Mutating a helical minibinder against riboflavin kinase

The binder covered a surface of riboflavin kinase from Apinae made of several strands, bordered by a glycine-rich loop on one side and a loop running into a helix on the other. The starting design had 68 residues in three helices, with helix 1 lying across the strands and helices 2 and 3 reaching the edges. All structures were computed, as was every verdict on binding, and nothing was measured.

Target sequence: MCTKNLSYFLSGSVVRGFGRGSKALGIPTANLEDNVVENLPNDFNTGIYYGWASIDGQIYKMVASIGWNPFYKNKKKTVELHLIHTFENDFYGKQIKAIFVGYIRPEKNFTSEEELIKAIKTDIAFAEEQLQKPDMIAYKYNQFFKE

Starting binder, the first parent: DEEEEDEEDEAILAWLLRRLARQLVNEFPDVDEDEFQRYLRMVEDRDSLRASVRMMFRIISALRRRQQ

Backbone model:
């Protein structure tokens, strides 16, 4: 191994994030269980990542946010995934597997809607471009997704 | 065409909204859980996800002013 590409493997159940019961926050974005997040290495910094995720036997490109949950006394991390795909139904309670293959940028505080949208669309476009590279596509076929 | 992009915009807007919710809680640690839930209700009462994102920005802006 001669690259600094991060490869980190997570699995867990999709749970609701902030705003339990909120329709605006109930659209499918995967939050992983606390016990999965607690086992992250300390050098797995907060920020925006890209990789592959599977749900219902299908594998999707994804971006992910690793951040701090302020309601935890111990400053625990949270992991939120956005699967780059349009889903017809929510997937709360389903098992998700994810391989984080690269880092995009630190988390950023936004001051306007335009700034936020542009940043997120840029993140997604970057992730899609990187994940077309052969060494990144190899992760899509990793045995981890097959069990 | 604008209609063909609604579902992708919706997923992106939901992702954005979650990012803003995290920003709110991290930037304003004195906002307790009850106050946070009240803000989420205000955001949820909007008639579109884009309006919800705008409401979240209004809340964050108001909280910044309160800190000054």
């Amino acid at each position: 191994m001669c690259t600094k590409n991060l490869s980190y493997f997570l699995s867990g159940s999709v749970v609701r994030g902030f705003g339990r019961g909120s329709k605006a926050l109930g659209i499918p974005t995967a939050n992983l269980e606390d016990n999965v997040v607690e086992n992250l290495p300390n050098d797995f910094n907060t920020g925006i990542y890209y990789g592959w995720a599977s749900i219902d036997g299908q594998i999707y490109k994804m971006v992910a946010s690793i951040g701090w949950n302020p309601f935890y006394k111990n400053k625990k991390k949270t992991v939120e995934l956005h699967l780059i795909h349009t889903f017809e139904n929510d997937f709360y309670g389903k098992q998700i597997k994810a391989i984080f293959v690269g880092y995009i940028r630190p988390e950023k505080n936004f001051t306007s809607e335009e700034e936020l949208i542009k940043a997120i669309k840029t993140d997604i476009a970057f992730a899609e471009e990187q994940l077309q590279k052969p060494d990144m596509i190899a992760y899509k076929y990793n045995q981890f997704f097959k069990e | 065409d604008e209609e063909e992009e609604d579902e992708e915009d919706e997923a992106i807007l939901a992702w954005l909204l979650r990012r803003l919710a995290r920003q709110l809680v991290n930037e304003f640690p004195d906002v307790d859980e009850d106050e946070f839930q009240r803000y989420l209700r205000m955001v949820e009462d909007r008639d579109s996800l884009r309006a919800s994102v705008r409401m979240m920005f209004r809340i964050i802006s108001a909280l910044r002013r309160r800190q000054q």

The entry for E10L with E27Y listed the predicted effect on binding as unfavorable. Both mutations lay in helix 1, where binder E10 had rested against target I27 and binder E27 had grazed target N109. Leucine might seem a natural partner for isoleucine, but the variant could not be placed reliably on the target, so the cause stayed open and the parent was kept.

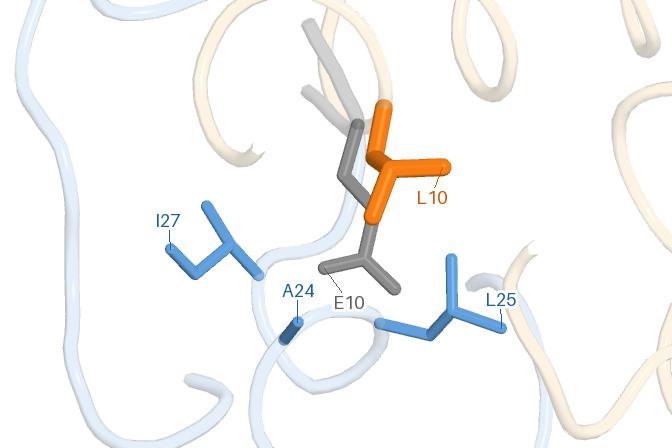
E10L beside target A24, L25 and I27, with the old side chain gray, the new one orange and target residues blue. These views use one predicted model apiece and draw its polar contacts as dashes; the text follows the consensus of the predictions, so the two can differ.

Introduced alone, E27K gave a compromised predicted affinity. It reversed the charge of a helix 1 residue that had only brushed target N109. No dependable bound structure emerged, and so faint a contact did not explain the loss.

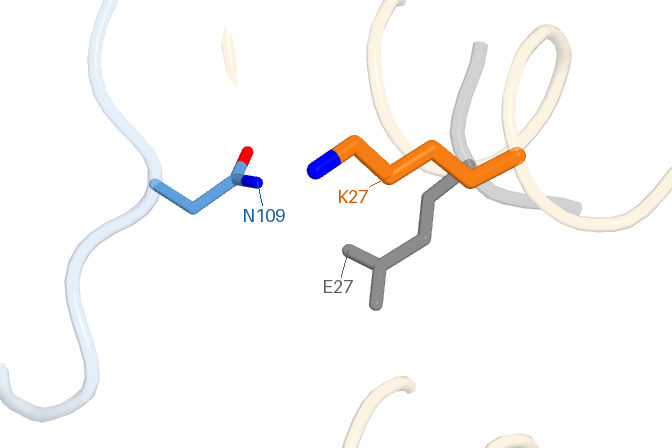
E27K beside target N109.

Logged N26H, E44Q and R54G. Predicted affinity for the target: worsened. In the parent, N26 in helix 1 touched target P70, E44 in helix 2 touched target S22, and R54 in helix 3 formed a salt bridge with target E113. Glycine cannot make that bridge, a plausible cost, but the variant's placement was uncertain and no mutation could be singled out.

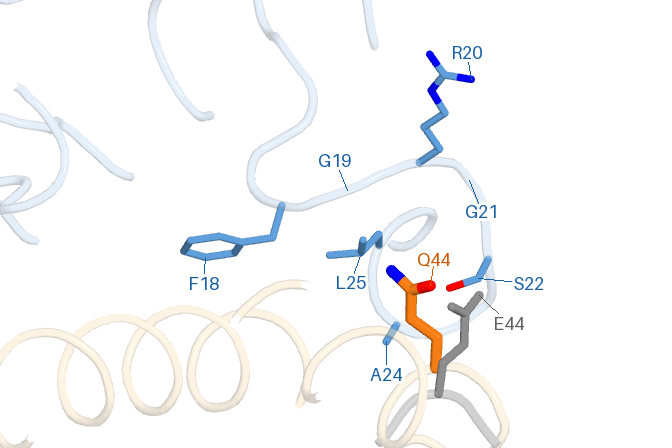
E44Q beside the target loop from F18 to S22.

The entry for A11V with E44R showed an unfavorable effect on computed binding. Binder A11, in helix 1, had been just within reach of target H82, while binder E44 lay against target S22. Valine suits a helix less well than alanine, and arginine reversed a charge, but without a trustworthy model of the complex neither explanation could be checked.

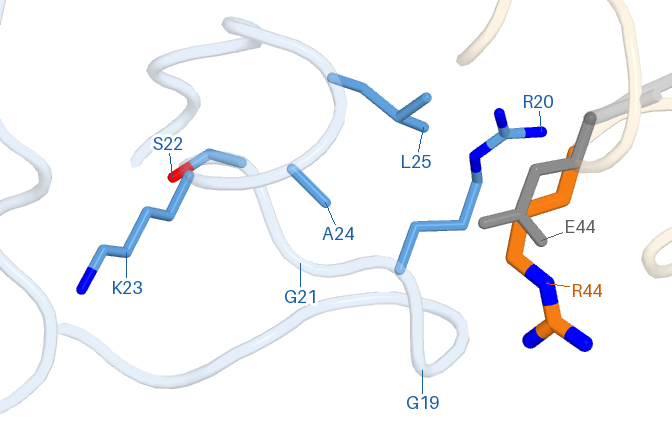
E44R with target residues G19 through L25.

Together, E10M and R64L gave a severely compromised predicted affinity. Binder E10 had leaned on target I27, and binder R64, late in helix 3, had skimmed target F110 and T111. Both mutations traded charge for hydrophobic surface. The binding arrangement was unresolved, and the modest old contacts did not account for so large a drop.

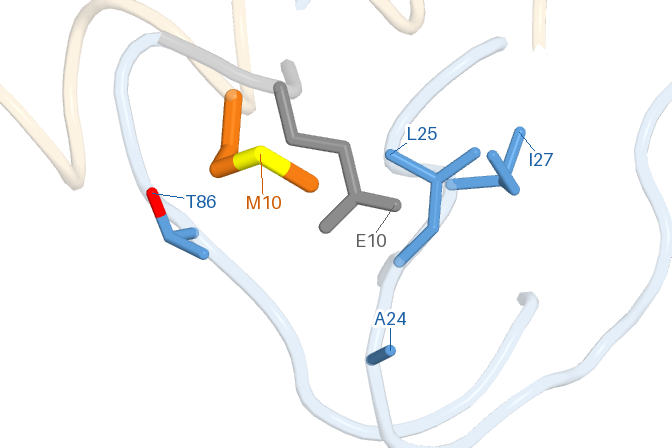
E10M with target A24, L25, I27 and T86.

Logged D9E, E44W and F57L. Expected affinity: worsened. Binder D9 sat in a loop with no lasting target contact, binder E44 met target S22, and the ring of binder F57, in helix 3, lay across target F110 through E113 and L116. The new side chains could not be located with confidence, so blame remained unassigned. The starting design was still the parent.

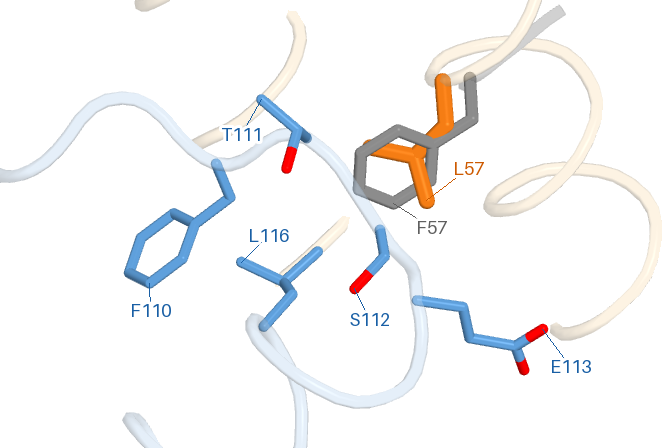
F57L with target F110 through E113 and L116.

The entry for S52G listed its predicted effect on binding as strongly favorable. Neither serine nor glycine at this helix 3 position kept steady contact with the target. Elsewhere, the salt bridge to target E107 passed from binder R22 to binder R19, R22 gained a hydrogen bond to the backbone of target W68, and binder L49 left target I27. The benefit was presumably indirect, perhaps because removing a side chain let the helices settle differently. This variant became the parent.

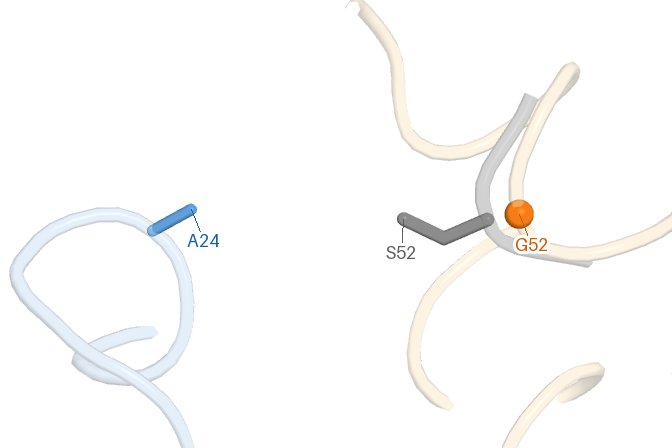
S52G shown with target A24.

Introduced into the new parent, E44Q and L49Y left modelled affinity badly compromised. Both residues actually gained contacts. Binder E44 had barely reached the glycine-rich loop, whereas Q44 hydrogen-bonded to the backbone of target G19. Binder L49 had no steady partner, whereas Y49 bonded to the backbone of target R20 and pressed against target R20 and L25. At the center, however, binder W15 lost touch with target E80, and binder R19 lost its bonds to target S65 and E80 and came near the like charge of target R105. Gains at the edge seemed to have cost the central contacts.

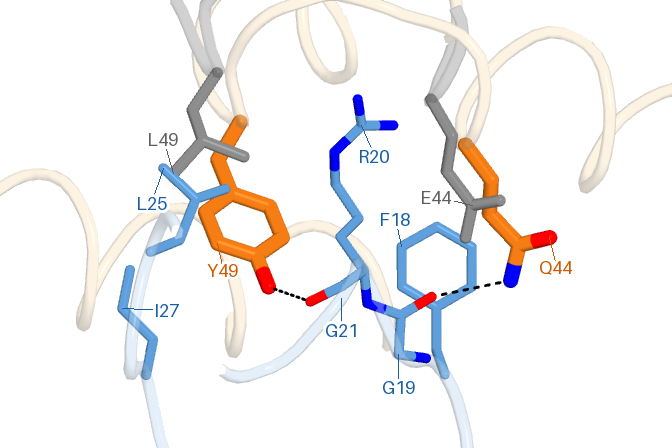
E44Q and L49Y with target F18 through G21, L25 and I27.

Logged F36Y. Predicted affinity: much worsened. Binder F36, in helix 2, had nestled against target F18 and F71, and tyrosine kept only F71. Binder R19 also slipped from a hydrogen bond with target S65 to simple contact. Since only a hydroxyl was added, this aromatic patch probably had little tolerance for extra length or polarity.

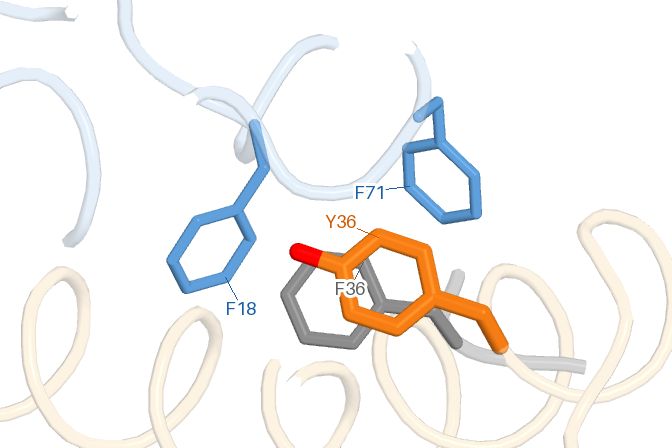
F36Y with target F18 and F71.

The entry for F57P gave the computed effect on binding as unfavorable. The ring's broad contact with target F110 through E113 and L116 shrank to a glancing touch on E113. Binder R50 lost its salt bridge to that glutamate, although binder R18 gained a hydrogen bond to target N31. Proline lacks the backbone NH that a helix uses, so it may have distorted helix 3 as well as covering less surface.

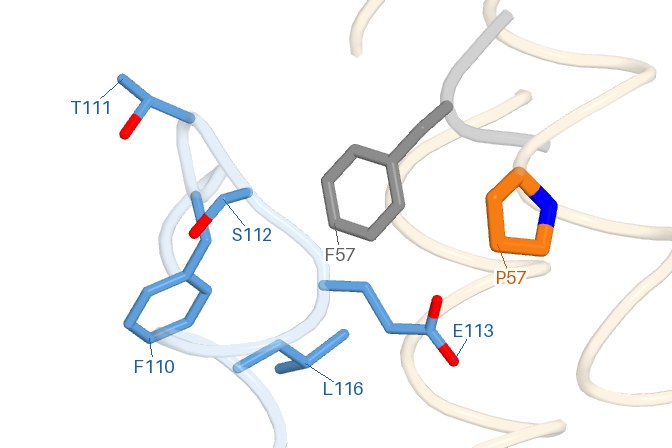
F57P with target F110 through E113 and L116.

Placed in helix 1, A14G and Q23R gave a greatly compromised predicted affinity. Binder A14 had sat against target I27, while binder Q23 lay on target N109 and hydrogen-bonded to the backbone of target F110. No reliable complex was obtained. Glycine could have loosened this helix and arginine could have missed the backbone bond, but the effects were not separated.

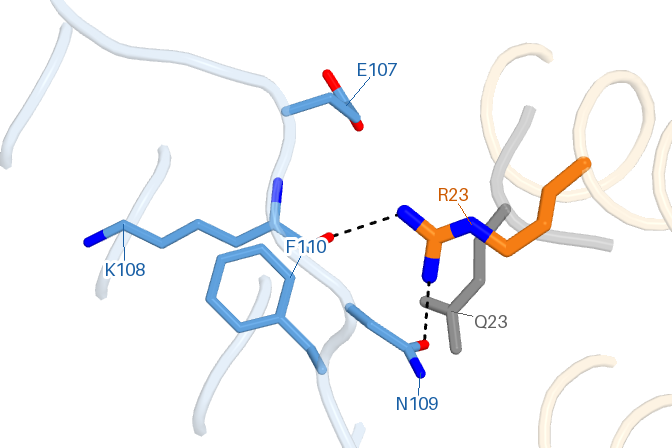
Q23R with target E107 through F110.

Logged L13Y and N26R. Predicted affinity for the target: improved. Neither helix 1 position had a steady target contact in the parent. Binder Y13 now hydrogen-bonded to target E113, and binder R26 formed a salt bridge with target E107 and hydrogen bonds to target N109 and the K108 backbone. Binder R18 gained target F18 and N31, while binder R19 gave up its bridge to target E107 and binder R22 its bond to target T78. Longer polar side chains apparently reached new partners, though neither mutation could be credited alone. Both were carried forward with S52G.

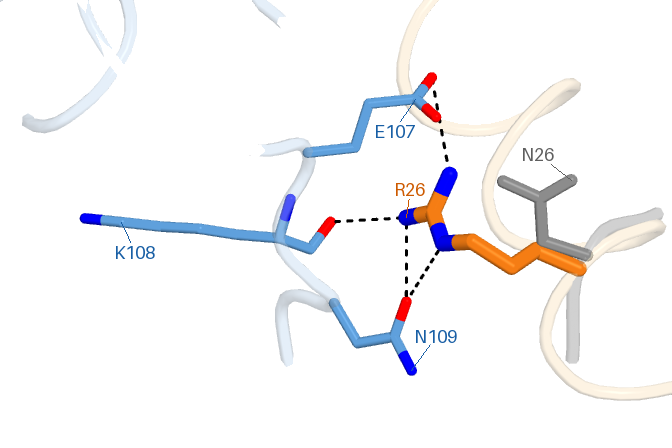
N26R with target E107, K108 and N109.

The entry for Q23H listed the expected effect on binding as strongly unfavorable. Histidine stayed against target N109 and hydrogen-bonded to it, but lost glutamine's contact and backbone bond with target F110. Binder R18 lost its bridge to target E80, binder R19 its bond to target S65, and binder W15 its contact with target L81. New contacts with target I27 and Y92 evidently did not compensate. The rigid ring probably could not reproduce the geometry of glutamine's amide.

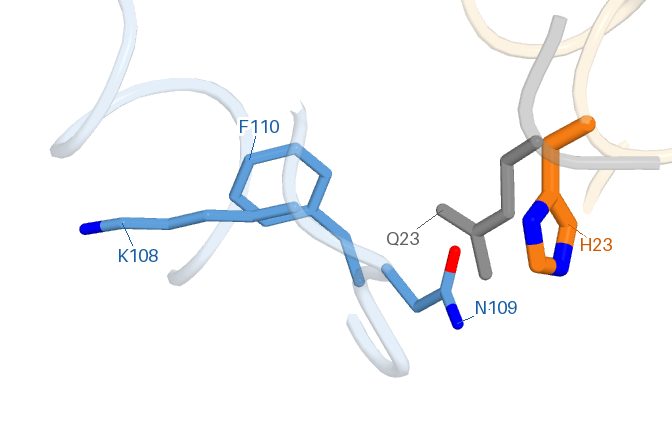
Q23H with target K108, N109 and F110.

Introduced together, W15Y and E33R gave a sharply compromised computed affinity. Binder W15 had spread from helix 1 across the target's strands, and the smaller tyrosine no longer reached target T29, A64 or L81. In helix 2, R33 kept the contact with target F71 and added a bond to its backbone. Binder R19 lost its bonds to target S65 and E80 and approached target R105. Underfilling the central site seemed the likelier cause, but W15Y was not tested alone.

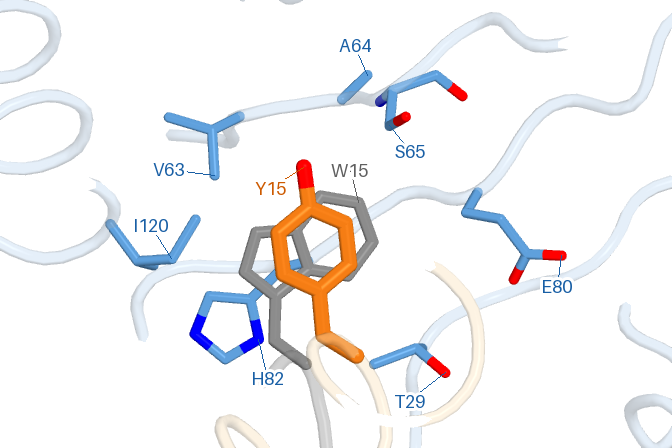
W15Y with target T29, V63, A64, S65, E80, H82 and I120.

Logged L16W, R18I and V25Y, all in helix 1. Modelled affinity: much worsened. Binder W16 touched target L116, I117 and I120, just as leucine had. Binder I18 lay against target P70, F71 and E80, but could not replace arginine's salt bridge to E80 or its hydrogen bonds to target T29, N31 and the L25 backbone. Binder V25 had fitted against target P70 and F71, whereas Y25 merely grazed target K73. Binder R19 again lost its bonds to target S65 and E80. Lost polar pairing and added bulk may both have contributed.

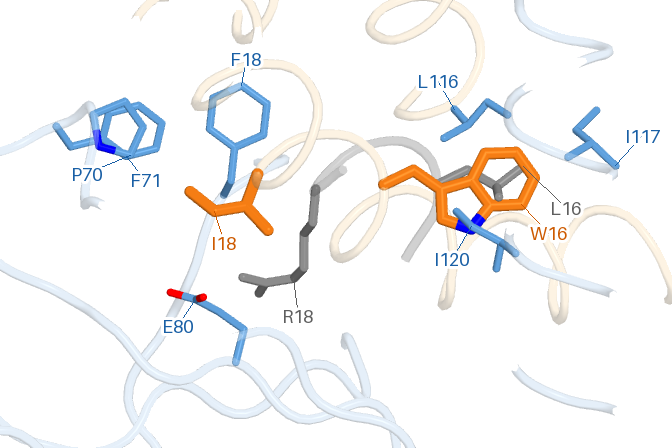
R18I and L16W with target F18, P70, F71, E80, L116, I117 and I120.

The entry for I12L, R22H and F57L listed the predicted effect on binding as favorable. In helix 1, I12 had rested on target K121, while L12 only skimmed it and its neighbors. Binder R22 had contacted target G67 and the W68 backbone, whereas H22 lay against target F18 and E80 and hydrogen-bonded to E80. In helix 3, L57 kept only target S112 and E113. The bridge to target E107 returned from binder R26 to binder R19. A compact histidine may have suited the center better, but its share was not isolated, and F57L had also appeared in a losing variant. All three mutations were kept.

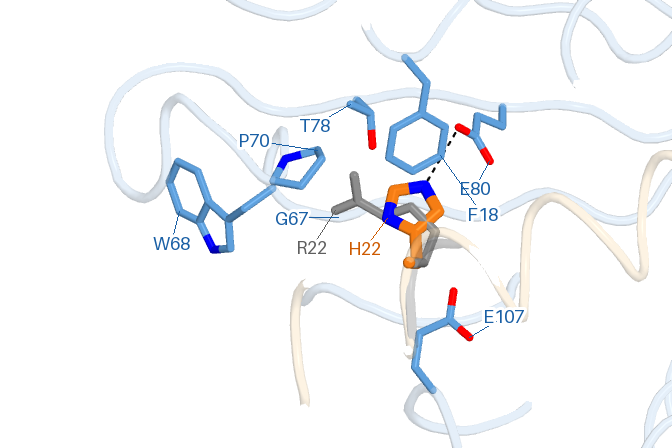
R22H with target F18, G67, W68, P70, T78, E80 and E107.

This last variant was the best overall. It carried I12L, L13Y, R22H, N26R, S52G and F57L, had a confidently modelled interface, and was predicted to bind far better than the start.

Final binder: DEEEEDEEDEALYAWLLRRLAHQLVREFPDVDEDEFQRYLRMVEDRDSLRAGVRMMLRIISALRRRQQ

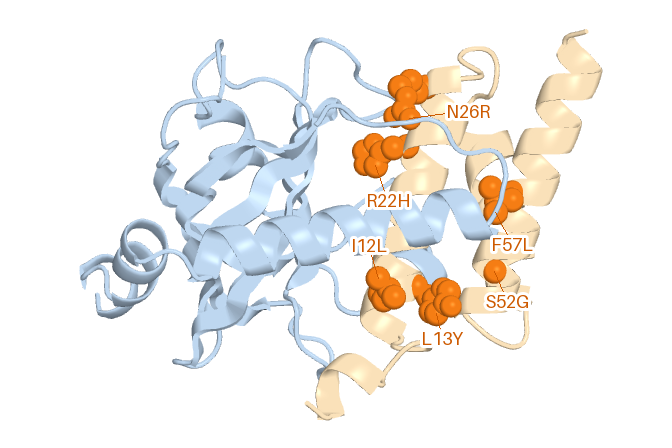
The whole final complex, with the target pale blue, the binder pale orange and side chains that differ from the start as orange spheres.

The predictions favored an interface carried by helix 1, with a large aromatic, binder W15, on the target's strands and arginines at binder positions 18 and 19 paired with target E80. The hydrogen bond from binder R19 to target S65 looked especially worth protecting, since every variant seen to lose it fared far worse. Around this center, the favored binder had glutamine at 23 for the target F110 backbone and, on evidence from combined mutations, histidine at 22 for target E80, arginine at 26 for target K108 and N109, and tyrosine at 13, which ended up against target I117.

On the flanks, the predictions favored nonpolar side chains that fitted: binder L16 against target L116 and I120, binder V25 against target P70 and F71, and binder F36 against target F18 and F71. Helix 3 did best with glycine at 52 and kept R50 and R54 paired with target E113. The changes to avoid were lysine at binder position 27, histidine at 23, tyrosine at 36, proline at 57, and new edge contacts gained at the expense of the bonds to target S65 and E80.